User: The target is the anti-anti-sigma regulatory factor from Actinomycetes.

Target sequence: MADPLTLTTASPDPHAVSIGVRGDLDHATADELLEAATAVLAAGRADTGRSADSGPGDAAGLRDLRLDCSGLGLCDSSGLAALLVIRRRAGAAGVRLHLDHRGAGLDRLLDLTGTLEHLTGEPASPPGGTRDAEGARSG

Starting minibinder sequence: SRRRLELYKRFQKKPYVLAANSKEGFEELKEFFKGRPVAIYDYKEDTIKVYDKDGNEVYSEKMSIEEGFEIAEKLVEELRKKQ

Computed backbone of the complex, before any changes:
Amino acid sequence: MADPLTLTTASPDPHAVSIGVRGDLDHATADELLEAATAVLAAGRADTGRSADSGPGDAAGLRDLRLDCSGLGLCDSSGLAALLVIRRRAGAAGVRLHLDHRGAGLDRLLDLTGTLEHLTGEPASPPGGTRDAEGARSG
Amino acid sequence: SRRRLELYKRFQKKPYVLAANSKEGFEELKEFFKGRPVAIYDYKEDTIKVYDKDGNEVYSEKMSIEEGFEIAEKLVEELRKKQ
Repeated sequence: MADPLTLTTASPDPHAVSIGVRGDLDHATADELLEAATAVLAAGRADTGRSADSGPGDAAGLRDLRLDCSGLGLCDSSGLAALLVIRRRAGAAGVRLHLDHRGAGLDRLLDLTGTLEHLTGEPASPPGGTRDAEGARSG
Repeated sequence: SRRRLELYKRFQKKPYVLAANSKEGFEELKEFFKGRPVAIYDYKEDTIKVYDKDGNEVYSEKMSIEEGFEIAEKLVEELRKKQ
């Protein structure tokens, strides 16, 4: 019996959407997350389009997509593939992807596969005290 | 489940044998891991595919993921020995 995946969507501010992920990301569930993230990105682009170019509706544009991983269980390579697709689609939409509250299991997977920096902007093994002053910018 | 945990443990031990449940996911894995021998199971086509370090598809067969992973592990290990 496949473990259920539960997704909860919230908008913490006008330019961000957070998807809470509870359960395992595998071949049976990864499409659910991908579809949810894609729908959020599509809705964010449609809102930007309704506001037109650089008009007064600037606050309607989606800038950040957050995946809250605090409830995430196992993530296998099908789950990883979905995250990579989400990353690409967010980038194409001009939206920054964040993987919030990652557990040790997900961090180890991302480090083992070499995908951590690509998906999060964080170095795989950050040296202590080397936080870049120029790196204080978001991302 | 116990089967999913075993697949996860296998992946942690051999991170060069992968799976994707969408064509887009498959292509993302292929591109990200190019430059090294890698195997990717395509859940949509029920097909295991193996690529050498140059990106050439050296094996492609329709089978279950369990059979595919077993064959892929052997083939990728052989390719890594040639490197």

Advisor: Structures and binding changes here are computed rather than measured, reflecting how a prediction model builds and rates each variant's interface.

User: What does A19Q do in the binder's first strand?

Advisor: It is predicted to boost binding, so this variant becomes the reference, the design that later mutations build on and are compared with. A19 hydrogen bonds to target S77 and S78 through its backbone. Q19 keeps those bonds and adds a side-chain bond to target D76, which binder Y8 now also touches. The longer polar reach probably explains the gain.

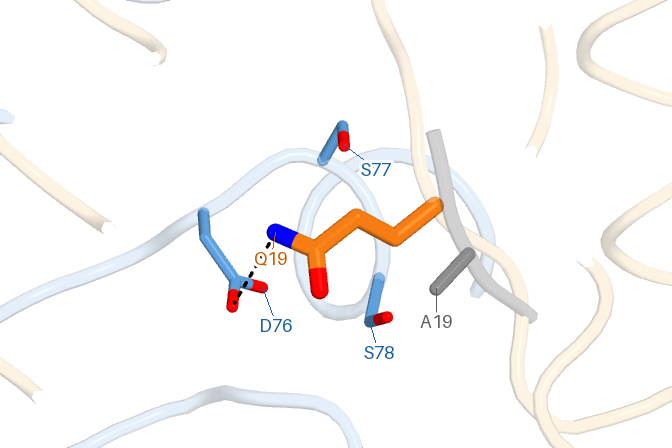
A19Q beside target D76, S77 and S78, with the old side chain gray, the new one orange and target residues blue. Each close-up shows one of several predicted models, with close polar atoms joined by dashes; the text goes by what most predictions agree on, which may be fewer bonds.

User: What about R4A in the binder's first helix?

Advisor: That variant underperforms in silico, so R4 stays. Arginine forms salt bridges with target D24 and D26, whereas alanine only grazes D26. This acidic patch appears to favor a long, positively charged partner.

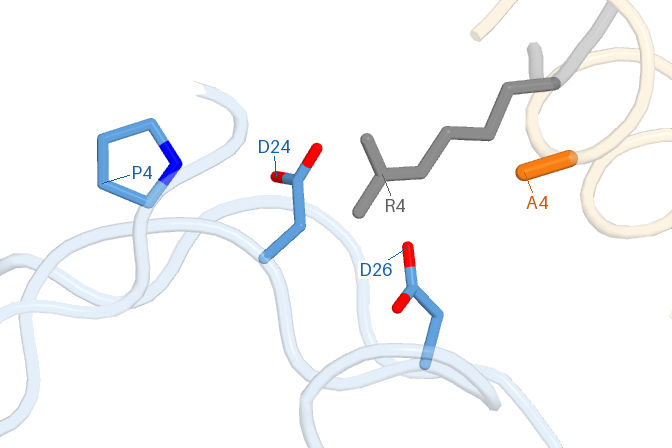
R4A with target P4, D24 and D26.

User: How does E24K fare in the binder's second helix?

Advisor: It is predicted to bind far worse and is dropped. E24 rests against target V85 and forms a salt bridge with target R89. Lysine still contacts R89, but brings positive charges together. Repulsion in place of attraction likely outweighs a new hydrogen bond from binder Y8 to the backbone of target G105.

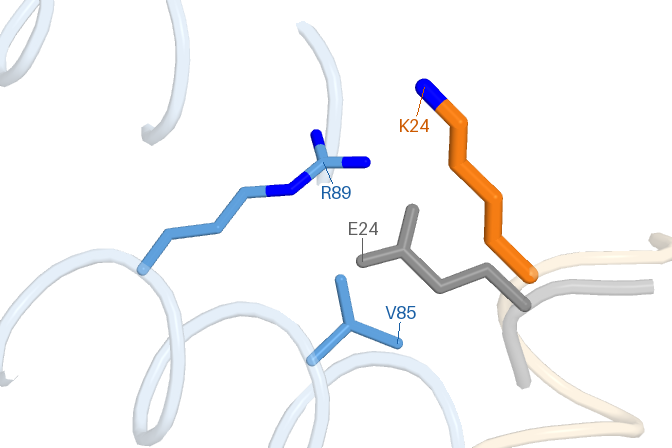
E24K with target V85 and R89.

User: And F32Y, farther along that helix?

Advisor: The mutation is predicted to diminish binding, leaving the reference unchanged. F32 lies against target G114, T115 and H118. Tyrosine keeps these neighbors, adds target L84 and hydrogen bonds to the G114 backbone, so the contacts alone do not explain the loss.

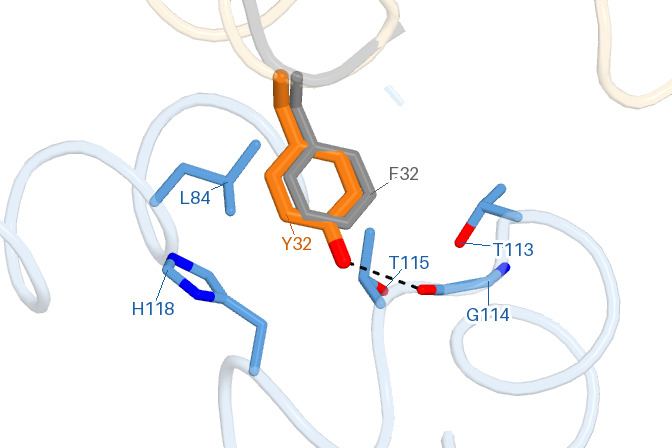
F32Y among target L84, T113, G114, T115 and H118.

User: What happens with Q19S in the binder's strand?

Advisor: Predicted binding is worse, and Q19 is retained. Serine preserves the backbone bonds and adds its own to target S77 and S78, but loses glutamine's bond to target D76. Reaching that aspartate seems more valuable than extra bonding to the nearby serines.

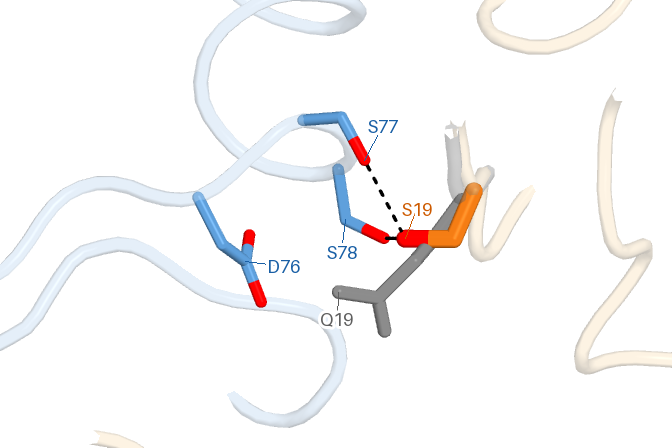
Q19S beside target D76, S77 and S78.

User: How does E24D compare in the binder's second helix?

Advisor: It outperforms the reference in silico and is carried forward alongside A19Q. Like glutamate, aspartate touches target V85 and pairs with target R89. The shorter side chain may give up less freedom when forming the salt bridge, though the unchanged contacts cannot establish that.

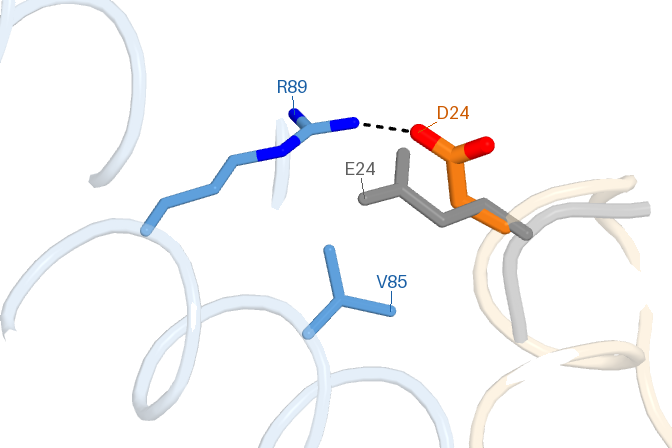
E24D with target V85 and R89.

User: What does Y43R do in a binder loop?

Advisor: It is predicted to be harmless but offers no advantage, so Y43 stays. Either side chain leans on target H27. Elsewhere, binder R4 gains a salt bridge with target D3, while binder N21 loses its hydrogen bond to target D31. These and other shifts may offset each other.

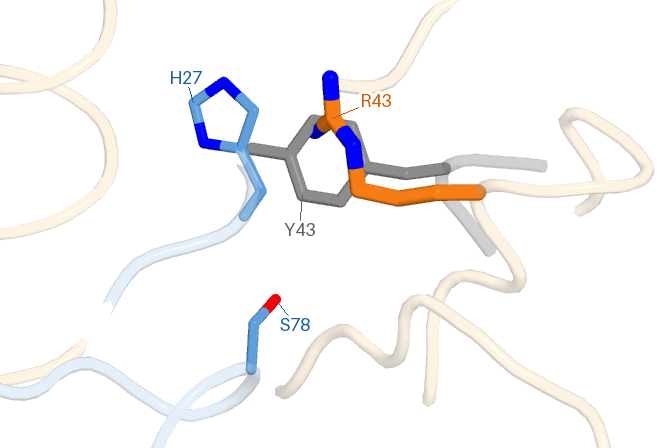
Y43R near target H27 and S78.

User: What about D24N in the binder's second helix?

Advisor: This is predicted to be very harmful, and the reference keeps D24. Asparagine is similar in size but neutral, so the salt bridge to target R89 disappears, leaving only faint contact with it and target V85. Together with E24K, this suggests that negative charge is the key property here.

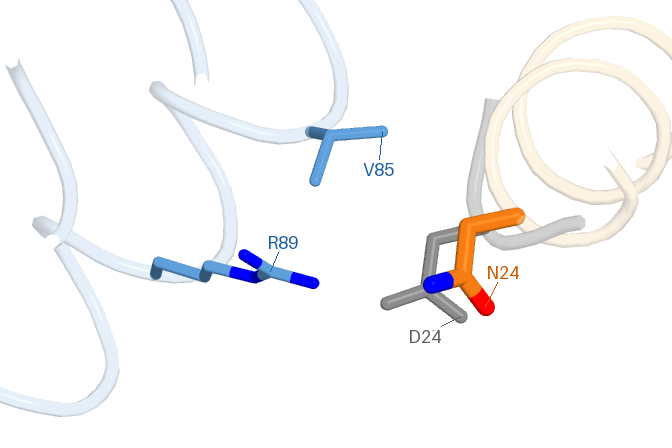
D24N with target V85 and R89.

User: How does Y8W fare in the binder's first helix?

Advisor: Predicted binding is about the same, and the mutation is not adopted. Y8 lies along target L74, C75 and D76. Tryptophan keeps the L74 contact and trades the remaining packing for a hydrogen bond to the C75 backbone, while binder F32 loses touch with target L84. Either aromatic ring seems acceptable.

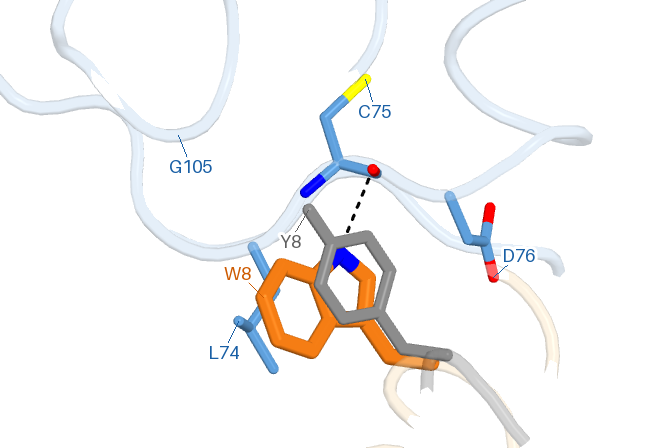
Y8W beside target L74, C75, D76 and G105.

User: And E31H in the binder's second helix?

Advisor: The variant roughly matches the reference in silico, so E31 remains. Glutamate only brushes target R88, and histidine makes no lasting contact with the target. There is probably little interaction to lose.

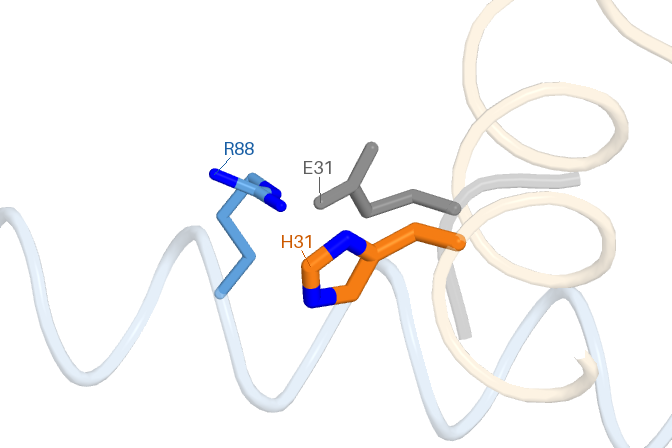
E31H near target R88.

User: What does F32Y do now that the binder carries D24?

Advisor: It again underperforms in silico and is set aside. Both rings contact target L84, T115 and H118, but tyrosine replaces packing against target G114 with a hydrogen bond to its backbone. In both backgrounds, that bond may fail to repay the cost of removing water from the hydroxyl.

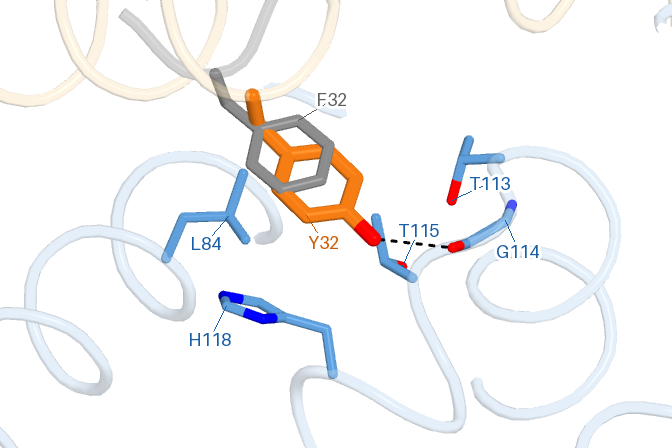
F32Y among target L84, T113, G114, T115 and H118.

User: What happens with F11W in the binder's first helix?

Advisor: It is predicted to bind worse, so F11 stays. Phenylalanine sits against target S77, L109 and T113. Tryptophan keeps these and adds target D76, but binder L29 loses its contact with target L80. The larger ring may disturb neighboring hydrophobic packing.

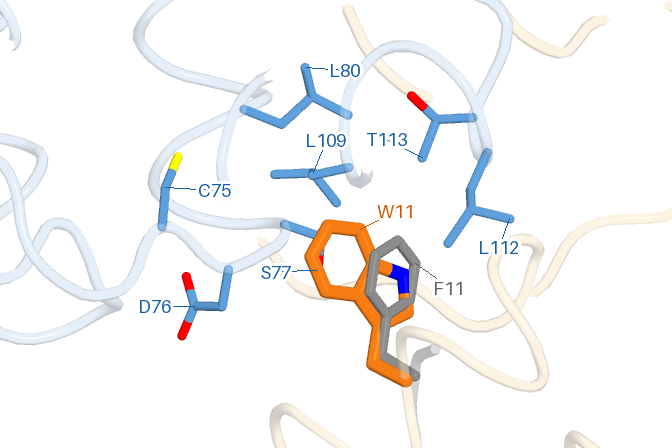
F11W with nearby target residues, including D76, S77, L80, L109 and T113.

User: How does Q19L compare in the binder's strand?

Advisor: Predicted binding falls sharply, and Q19 is kept. Glutamine hydrogen bonds with target D76, S77 and S78, whereas the leucine variant cannot be placed reliably on the target, so its contacts are unknown. A branched, nonpolar side chain plausibly suits this polar site poorly.

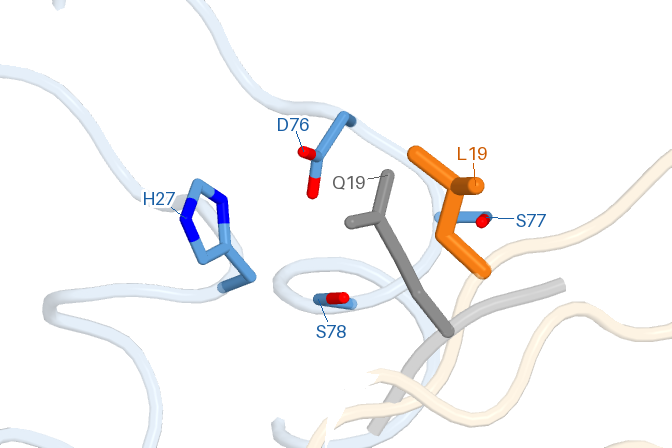
Q19L with target H27, D76, S77 and S78.

User: What about N21W, in the loop after that strand?

Advisor: The mutation is predicted to be harmful and is not kept. N21 hydrogen bonds to target D31 and the backbone of target H27. Tryptophan spreads across target H27, A30, D31, L34 and S78 and bonds to the S78 backbone, while binder Q19 loses packing against target S77. Broader coverage apparently does not replace asparagine's particular bonds.

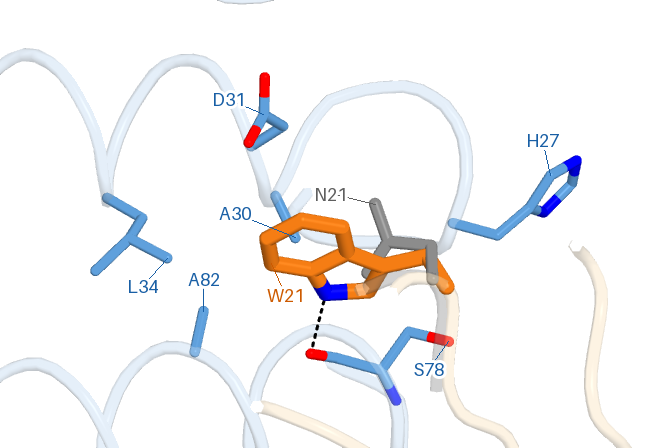
N21W among target H27, A30, D31, L34, S78 and A82.

User: What does Q12L do in the binder's first helix?

Advisor: It is predicted to bind better, and joins A19Q and E24D in the reference. Q12 only skims target R108 and L112, while leucine settles against L112. Pairing nonpolar side chains likely helps, and a salt bridge gained between binder R4 and target D3 may contribute too.

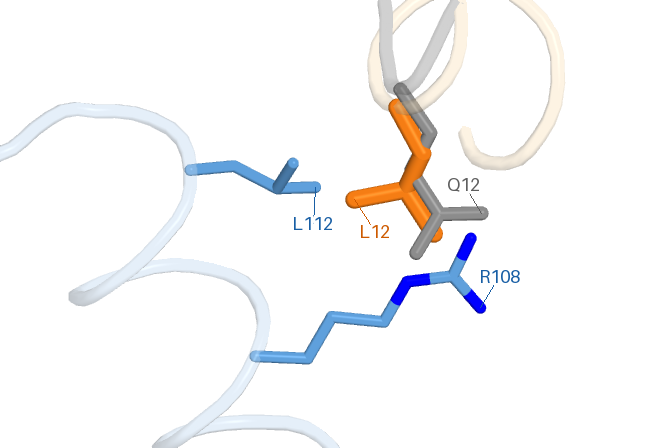
Q12L near target R108 and L112.

User: How does E45K fare in a binder loop?

Advisor: It is predicted to be neutral, so E45 stays. Neither side chain consistently reaches the target, which probably explains why the charge reversal is tolerated. Binder Y8 loses contact with target C75 at no evident cost.

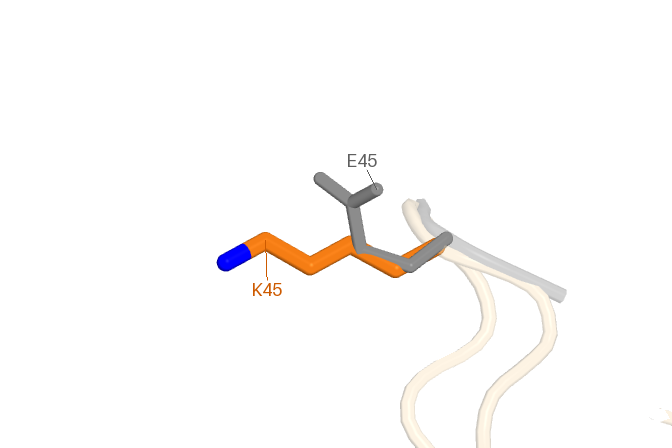
E45K, with no target residue close enough to be drawn.

User: Which design is best overall, and what does this target want from a binder?

Advisor: The best design combines Q12L, A19Q and E24D. It has a confidently modelled interface and is predicted to bind far better than the start.

Final sequence: SRRRLELYKRFLKKPYVLQANSKDGFEELKEFFKGRPVAIYDYKEDTIKVYDKDGNEVYSEKMSIEEGFEIAEKLVEELRKKQ

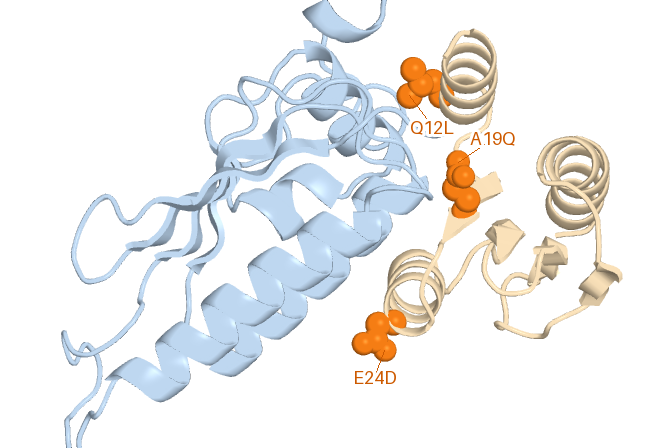
The whole final complex, with the target pale blue, the binder pale orange and the side chains changed by Q12L, A19Q and E24D as orange spheres.

The predictions favor complementary charges: binder R4 against target D3, D24 and D26, and an acid at binder position 24, preferably aspartate, against target R89. They also favor well-placed amides, with binder Q19 reaching target D76 while its backbone bonds to target S77 and S78, and binder N21 linking target H27 and D31.

Nonpolar side chains appear to suit the hydrophobic patches, with binder F11 on target L109, binder L12 on target L112, and binder F32 near target L84 and H118. Binder L18, E28, L29 and F33 also line the interface, but their preferences are untested. Binder positions 8, 31, 43 and 45 tolerate the substitutions tried.

On the binder, the predictions argue against trimming R4, neutralizing or reversing the charge at 24, putting a short or nonpolar side chain at 19, placing tryptophan at 11 or 21, and adding a hydroxyl to F32.